A glutamate sits partway along a helix of a DUF1433 domain-containing protein from Listeria booriae, its negative charge flanked by lysines and a leucine, with a strand running nearby. That surface was the target for a 122-residue nanobody. Every structure and every verdict on binding here came from computation, with no experiments behind them.

The target: MHNKNVEEEAYWDKQKERITLFLKYNYEGVDKITFEDTYKLPTGTVGIDGYVNDDKELDFSADIDSGMNFEAGGSTSAKLADMSKKEYRVKKKTVSDILKENNSINN

The starting nanobody: QVQLQESGGGLVQPGGSLRLSCSASGSLISLLLAGWYRQALGKQRELVANIVDDKNKLYIDSVKGRFTISRDNAKNMVYLQMNSLKPEDTAVYFCNADVLLSTKKTEVFVYWGQGTQVTVSS

Predicted complex (target, then binder):
């Protein structure tokens, strides 16, 4: 059975998969993601920092509400925001939306 | 460097079946997340299914019950069994893999295959 470290590692592996899906769906040209430090806020929010395509100016913070899985929370640098797909510049698809809806304009 | 190669597309009648295969090549590969996407003519590429392992598979609603994703980690293969095919399933199907090249799991490389055409017409 899993020990405590294996369960925590599995949690972050799952969130990294979800963050990866979010980034490649909402942004153009995401070929590589580098994850950095995790963090925990006093409110119970957890998250992870990172950057895209070996460019630390294409950085993001992915925030996850306590007890939840990553959806779309957090922030991106202005440079990464400029890589938003035209369709998603105003409103990003959440991970749950991506998994429930096709990528067509009829959304 | 990882390369993805799809096969198994073709022309099929409505109600028919196809099995798509995706071969991932490269040394010391750990496929973190694999999946199939499709792009119909004039449409944006959409997710079809993702897989982590045999117990963690996700499908979009329009293919649930008809499509089955699977993977063989020993062979670095990902499969999509497509049953009860409909004209609206007509698209180019792309294999996708999010790949770790290091044991630290700090870097994820996003790879796409070249695509294989699936055409469902009477």
């Amino acid at each position: 059975m899993h020990n405590k470290n294996v369960e925590e590692e599995a949690y972050w592996d799952k969130q990294k998969e979800r963050i990866t899906l979010f980034l490649k769906y909402n942004y153009e040209g995401v070929d590589k993601i580098t994850f950095e430090d995790t963090y925990k806020l006093p409110t119970g929010t957890v998250g992870i920092d990172g950057y895209v395509n070996d460019d630390k100016e294409l950085d993001f913070s992915a925030d996850i509400d306590s007890g939840m899985n990553f959806e779309a929370g957090g922030s991106t640098s202005a440079k990464l925001a400029d890589m938003s797909k035209k369709e998603y510049r105003v409103k990003k698809k959440t991970v749950s939306d991506i998994l429930k809806e096709n990528n067509s304009i009829n959304n | 460097q990882v390369q993805l190669q799809e096969s198994g597309g073709g022309l099929v009648q409505p109600g028919g079946s196809l099995r798509l295969s995706c071969s991932a090549s490269g040394s010391l590969i750990s496929l973190l997340l694999a999946g199939w996407y499709r792009q119909a003519l004039g449409k944006q590429r959409e997710l079809v299914a993702n897989i982590v392992d045999d117990k963690n598979k996700l499908y979009i609603d329009s293919v649930k019950g008809r499509f089955t994703i699977s993977r063989d980690n020993a062979k670095n293969m990902v499969y999509l069994q497509m049953n009860s095919l409909k004209p609206e399933d007509t698209a180019v199907y792309f294999c996708n893999a999010d790949v770790l090249l290091s044991t630290k799991k700090t870097e994820v490389f996003v790879y796409w295959g070249q695509g294989t055409q699936v055409t469902v017409s009477s």

Residues are numbered sequentially along each chain, without an antibody numbering scheme. At the start, the binder's CDR3 loop paired with the target's strand, backbone to backbone, at Asp31, Ile33 and Phe35. Its Asp98 and Asn96 held the target's Lys24, while Leu32 in CDR1 rested on that glutamate, Glu17. A script chose mutations, always in the binder, and applied them to the running best.

## Design 1: CDR2 positions 52, 56 and 57

Val52→Leu + Asn56→Arg + Lys57→Ala behaved as an improved binder in the predictions. Valine had only grazed the target's Glu17, whereas the longer leucine packed against it, and the binder's Leu33 and Asp53 gained backbone hydrogen bonds to that glutamate. Arg56 and Ala57 made only glancing contact. A snugger fit against the helix may explain the gain, though no mutation could be credited alone. This became the running best.

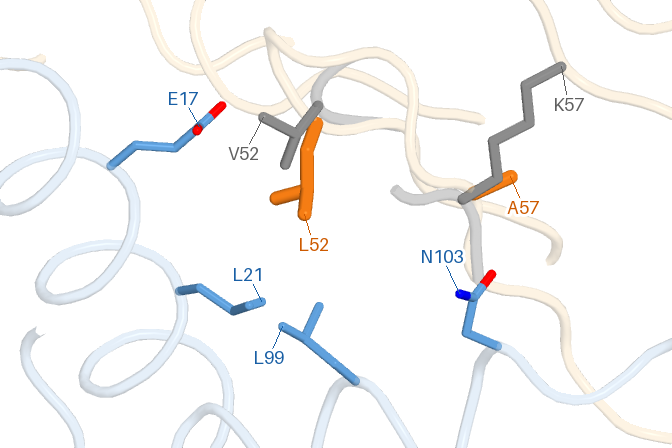
Val52→Leu and Lys57→Ala near the target's Glu17, Leu21, Leu99 and Asn103, with the old binder laid onto the new pose, old side chains gray, new ones orange and target residues blue. Here and below, any dashes link polar atoms that lie close in one sampled model; the description keeps to bonds found in a majority of the models.

## Design 2: positions 58 and 59

For Leu58→Ile + Tyr59→Asp, predicted affinity went down. Isoleucine kept leucine's contacts with the target's Leu99 and Asn102 but missed Asn103, while aspartate preserved tyrosine's contacts. Farther off, the binder's Leu33 and Lys64 lost hydrogen bonds, suggesting a shifted fit.

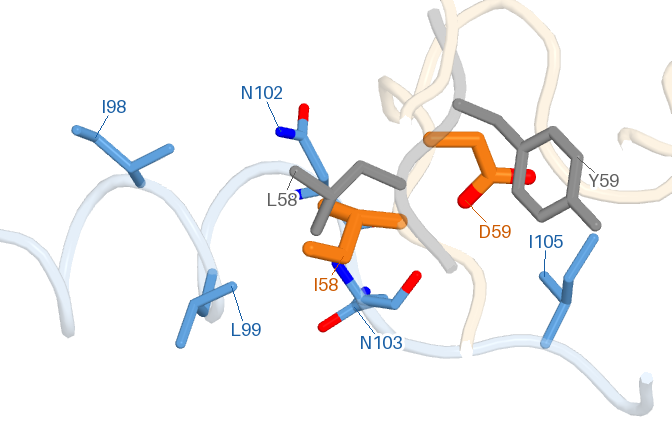
Leu58→Ile and Tyr59→Asp beside the target's Leu99, Asn102, Asn103 and Ile105.

## Design 3: positions 52 and 57

With Leu52→Trp + Ala57→Asn, modelled binding deteriorated relative to the running best. The complex could not be placed reliably, leaving the new contacts unknown. Tryptophan may have been too bulky for the spot where leucine met the target's Glu17.

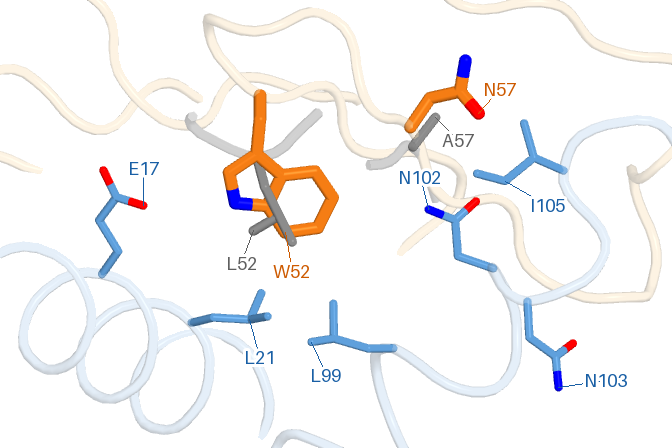
Leu52→Trp and Ala57→Asn with the target's Glu17, Leu21, Leu99 and Asn103.

## Design 4: positions 59 and 107

Tyr59→Pro + Glu107→Ile brought a computed loss in affinity, and no dependable binding pose emerged. Tyr59 had shared a backbone hydrogen bond with the target's Asn102, and Glu107 had formed a salt bridge with its Lys32. Proline has no backbone NH and isoleucine has no charge, so either could have been costly.

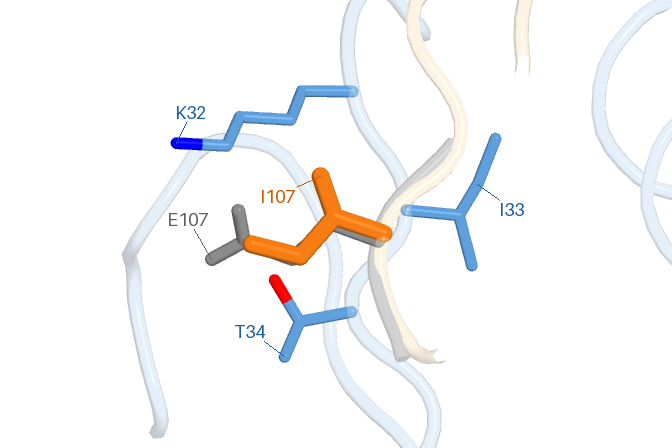
Glu107→Ile beside the target's Lys32, Ile33 and Thr34.

## Design 5: positions 53 and 108

Asp53→Asn + Val108→Asp was expected to weaken binding greatly, and the pose was uncertain. Asp53 had bound the target's Glu17 through backbone, which asparagine could in principle still do. Val108 had lain against the target's Thr20, Ile33 and Phe35, and putting a charge on that largely nonpolar patch seemed the likelier problem.

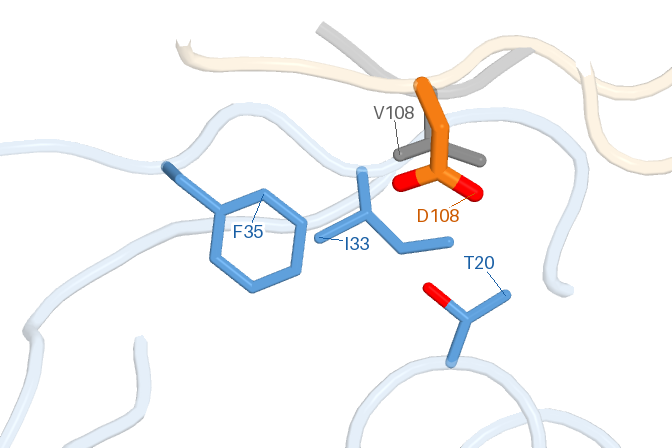
Val108→Asp near the target's Thr20, Ile33 and Phe35, with the variant laid onto the earlier design's pose.

## Design 6: positions 56, 58 and 59

Set against the running best, Arg56→Gly + Leu58→His + Tyr59→Lys was a far weaker predicted binder. Leu58 and Tyr59 had covered the target's Leu99 and Ile105, where more polar replacements may have fitted poorly. Without a trustworthy pose, that remained a guess.

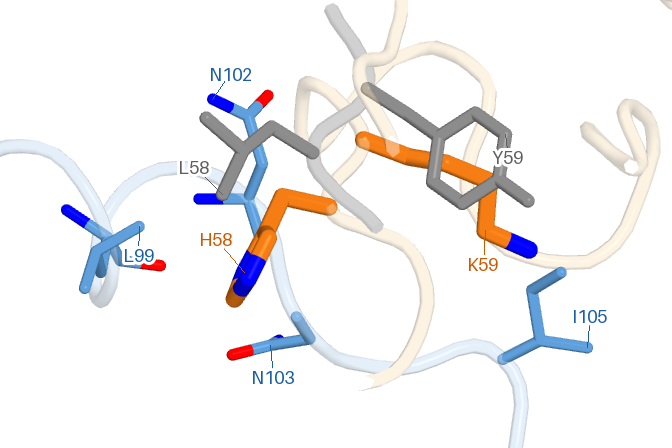
Leu58→His and Tyr59→Lys with the target's Leu99, Asn102, Asn103 and Ile105.

## Design 7: CDR3 positions 105 and 107

Lys105→Gly + Glu107→Leu behaved as a badly compromised binder in the model, which settled on no clear pose. The binder's Lys105 had paired with the target's Asp13, and its Glu107 with Lys32. Removing these complementary charges plausibly loosened CDR3, and glycine would have added flexibility.

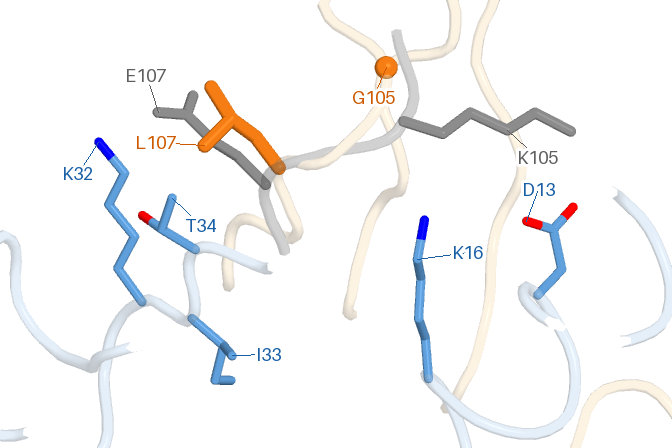
Glu107→Leu and Lys105→Gly near the target's Asp13, Lys16 and Lys32.

## Design 8: positions 106 and 110

For Thr106→Asn + Val110→Ser, predicted affinity rose sharply. Both positions kept their backbone pairing with the target's strand. Valine had merely leaned on the target's Lys24, but serine hydrogen-bonded to it, a natural match between a hydroxyl and an amino group. The binder's Leu100 also gained contact with the target's Lys16, and its Leu58 moved toward Leu21. The serine offered the clearest explanation, though it was never tested alone. Both mutations joined the running best.

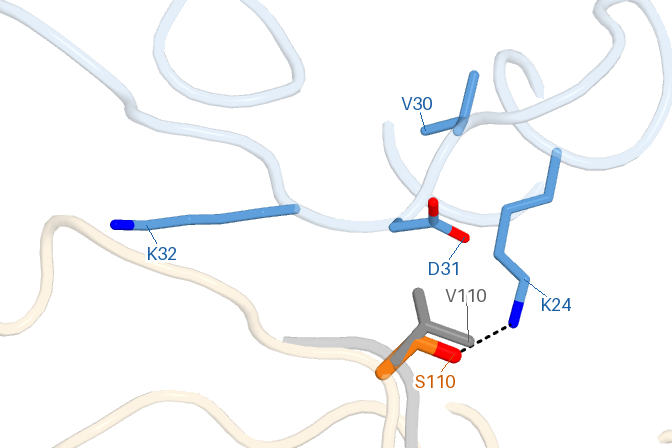
Val110→Ser with the target's Lys24, Val30, Asp31 and Lys32.

## Design 9: positions 58, 59 and 109

With Leu58→Thr + Tyr59→Ser + Phe109→Leu, computed binding deteriorated severely. Threonine traded packing on the target's Leu21 and Asn102 for a hydrogen bond to its Ile98 backbone, and serine lost tyrosine's backbone bond to Asn102. The binder's Leu109 still met the target's Lys32, so the shrunken CDR2 side chains looked more responsible.

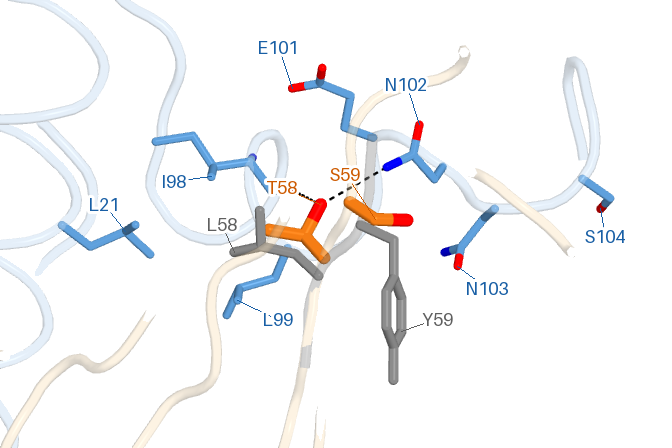
Leu58→Thr and Tyr59→Ser near the target's Leu21, Ile98 and Asn102.

## Design 10: positions 55 and 57

Lys55→Leu + Ala57→Gln gave a large loss in modelled affinity. Lysine had touched the target's terminal Asn107, whereas leucine found no lasting partner. Glutamine, like alanine, only brushed the loop around the target's Asn103. These small contact changes did not explain so large a drop.

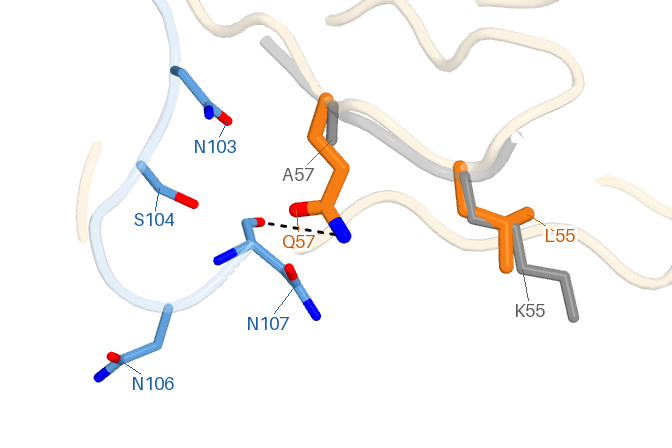
Ala57→Gln and Lys55→Leu beside the target's Asn103, Ser104 and Asn107.

## Design 11: positions 53, 58 and 109

The prediction for Asp53→Arg + Leu58→Ala + Phe109→Ile was weaker binding. Arginine added a salt bridge to the target's Glu17, and isoleucine kept phenylalanine's contact with its Lys32. But alanine could not reach the target's Leu21, and the binder's Leu33 lost its backbone bond to Glu17. Those losses may have outweighed the new charge pair.

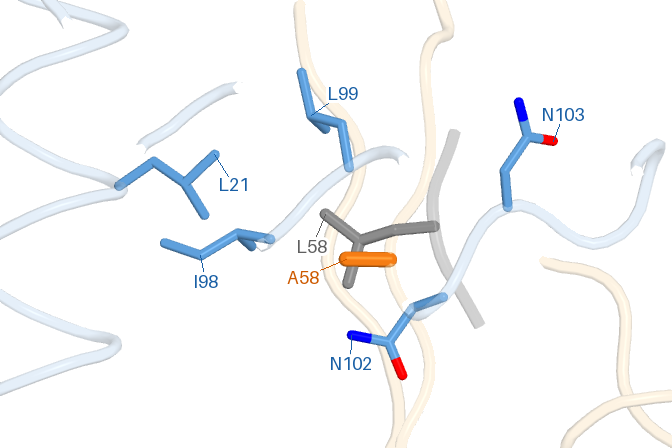
Leu58→Ala with the target's Leu21, Leu99 and Asn102.

## Design 12: positions 53 and 109

Compared with the running best, Asp53→Thr + Phe109→Ile was a stronger predicted binder. Threonine kept the backbone bond to the target's Glu17 and added packing and a side-chain hydrogen bond. Swapping a negative charge for a hydroxyl beside a glutamate made chemical sense, though Ile109, still on the target's Lys32, may also have contributed. The binder's Leu58 and Leu100 gave up some packing, but the pair was carried forward.

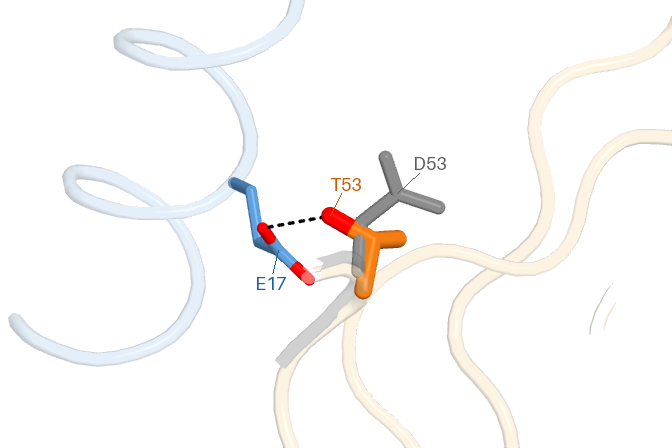
Asp53→Thr beside the target's Glu17.

## Design 13: positions 33 and 58

Leu33→Tyr + Leu58→Arg was modelled as a heavily compromised binder. Tyrosine retained leucine's contacts with the target's Glu17 and Leu21, and arginine added a hydrogen bond to its Leu99 backbone. Elsewhere, the binder's Lys64 let go of the target's Glu101 and Asn102, and its Asn96 released Lys24. The larger side chains may have nudged the interface out of alignment.

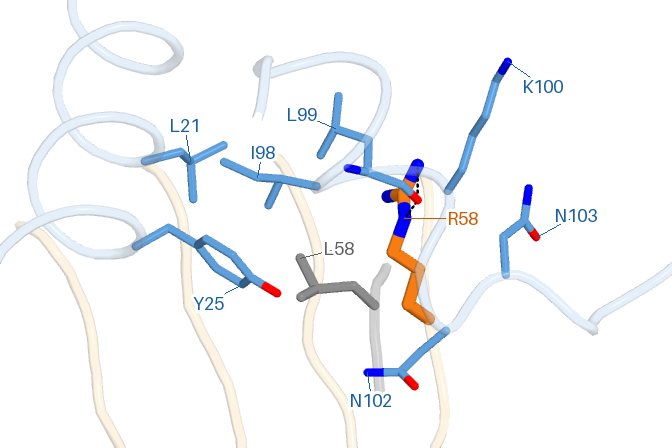
Leu58→Arg near the target's Leu21, Tyr25, Leu99 and Asn102.

## Design 14: positions 32 and 56

For Leu32→Arg + Arg56→Leu, computed affinity fell. Arginine might seem a good partner for the target's acidic Asp13 and Glu17, but it only skimmed them, giving up leucine's packing on Glu17. Leu56 met the target's Leu99 as arginine had. The binder's Leu52 and Asp98 also lost packing, which may have added to the cost.

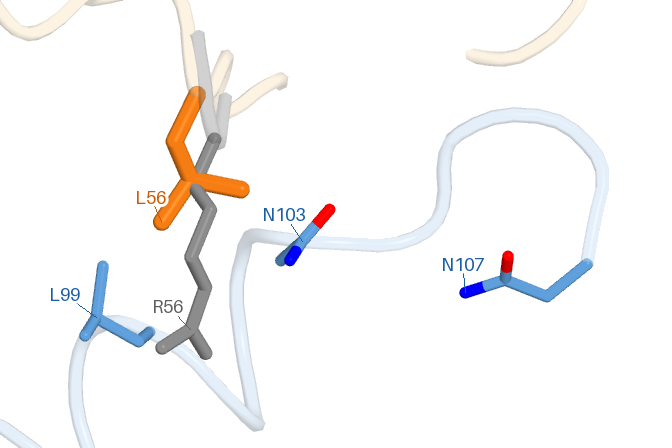
Arg56→Leu with the target's Leu99, Asn103 and Asn107.

## Design 15: positions 33 and 55

With Leu33→Phe + Lys55→Tyr, predicted binding deteriorated steeply. Phenylalanine packed on the target's Thr20 and Leu21 but lost the backbone bond to Glu17, and the binder's Asn96 parted from the target's Lys24. Position 55 had no steady partner before or after, so suspicion fell on an aromatic ring fitting poorly against the helix.

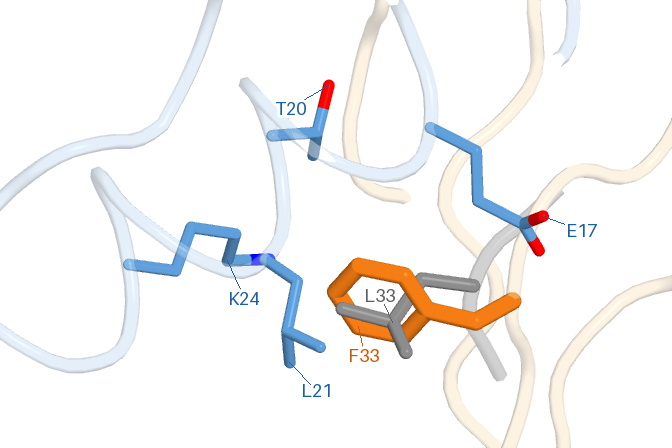
Leu33→Phe against the target's Glu17, Thr20, Leu21 and Lys24.

## Design 16: positions 33, 53 and 98

Leu33→Asn + Thr53→Tyr + Asp98→Thr produced a large loss in expected affinity. Asparagine made only faint contact with the helix leucine had gripped. Tyrosine kept just the backbone bond to the target's Glu17, and the binder's Thr98 touched Thr20 but no longer reached Lys24. The hold on the helix thinned at every mutated position, so blame could not be divided.

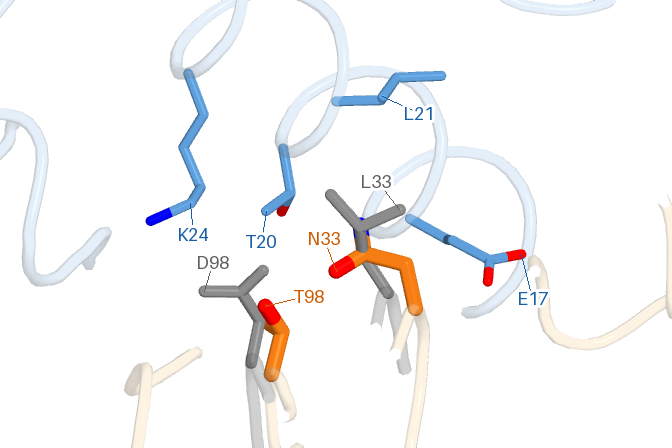
Leu33→Asn and Asp98→Thr with the target's Glu17, Thr20, Leu21 and Lys24.

## Design 17: positions 108 and 109

Val108→Arg + Ile109→Asp was predicted to weaken binding substantially. Arginine kept the backbone pairing and the contact with the target's Phe35, but brought a positive charge close to its Lys16, probably causing repulsion. Aspartate touched the target's Lys32 without forming a salt bridge. The binder's Leu32 and Leu33 also lost contacts with Glu17.

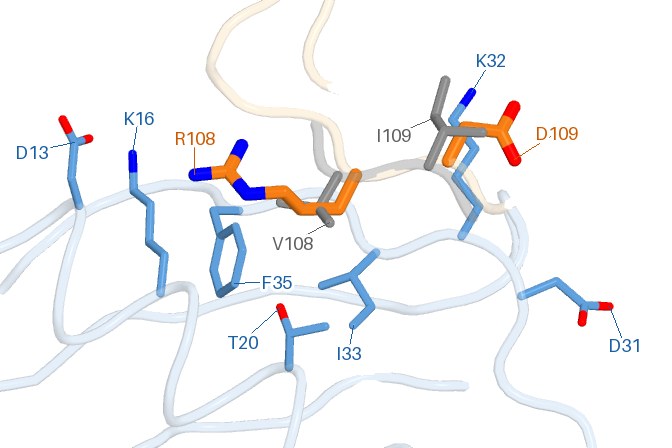
Val108→Arg and Ile109→Asp near the target's Lys16, Lys32, Ile33 and Phe35.

## Design 18: positions 32, 55 and 108

Against the running best, Leu32→Val + Lys55→Arg + Val108→Ser was a much weaker binder in the calculations. Val32 still packed on the target's Glu17, and position 55 stayed unengaged. Serine preserved the backbone pairing but lost contact with the target's Phe35, again suggesting that position 108 needed a nonpolar side chain. The binder's Leu33 bond to Glu17 and Lys105 salt bridge to Glu9 disappeared too.

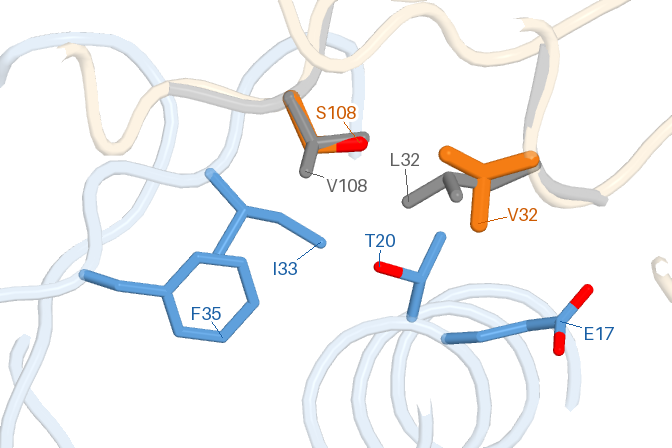
Val108→Ser and Leu32→Val with the target's Glu17, Thr20, Ile33 and Phe35.

## Design 19: positions 98 and 103

Asp98→Asn + Thr103→Pro behaved as an improved binder in the model. Asparagine kept packing on the target's Thr20 and Lys24, although the salt bridge to Lys24 vanished, as did the hydrogen bond from the binder's Asn96. The binder's Leu58 gained contact with the target's Tyr25, and its Leu100 with Lys16. Position 103 had no steady contact either way, but proline may have stiffened CDR3. The contacts did not fully explain the gain. Both mutations were kept.

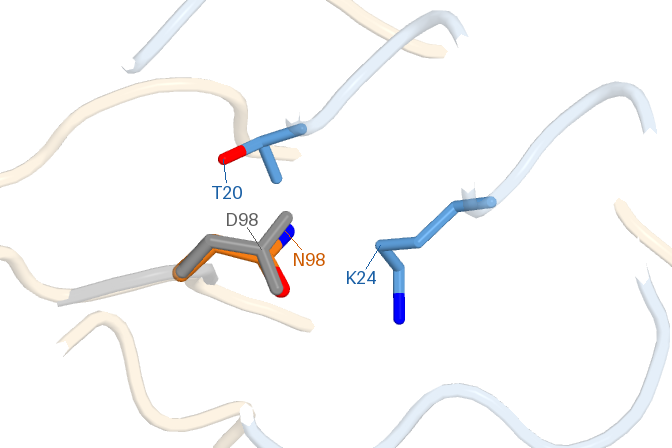
Asp98→Asn beside the target's Thr20 and Lys24.

## What the target wants

Design 19 was the overall best, combining the mutations of designs 1, 8, 12 and 19. Its interface was modelled with confidence, and it was predicted to bind far better than the starting nanobody.

The final sequence: QVQLQESGGGLVQPGGSLRLSCSASGSLISLLLAGWYRQALGKQRELVANILTDKRALYIDSVKGRFTISRDNAKNMVYLQMNSLKPEDTAVYFCNANVLLSPKKNEVISYWGQGTQVTVSS

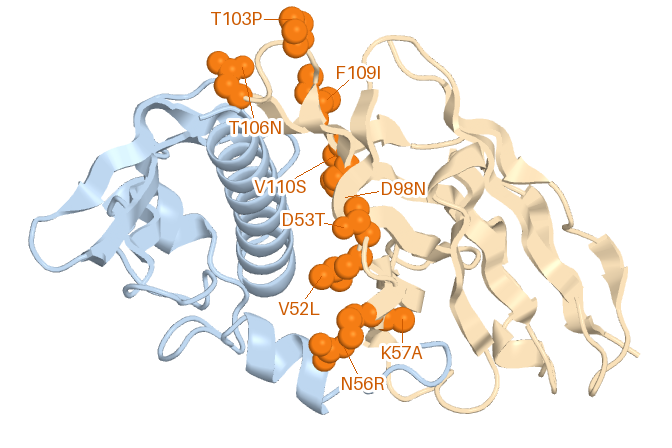
The whole final complex, with the target pale blue, the binder pale orange and side chains that differ from the start as orange spheres.

Since mutations always came in groups, preferences at single positions are inferences. Along the target's strand, the predictions favor backbone pairing from binder positions 106, 108 and 110, with a compact nonpolar valine at 108 against Phe35 and a small hydroxyl at 110 for Lys24. They favor keeping the binder's Lys105 and Glu107 opposite the target's Asp13 and Lys32. The salt bridge from position 98 appeared dispensable when asparagine preserved the packing.

Around the target's Glu17 and Leu21, the predictions favor leucines at binder positions 32, 33 and 52, and threonine at 53 to hydrogen-bond with the glutamate. Near the target's Asn102 they favor Leu58 and Tyr59, since every design that replaced either fared worse.

They argue against aromatic bulk at 33 or 52, polar or charged side chains at 108, and giving up close packing for a promising charge or hydrogen bond.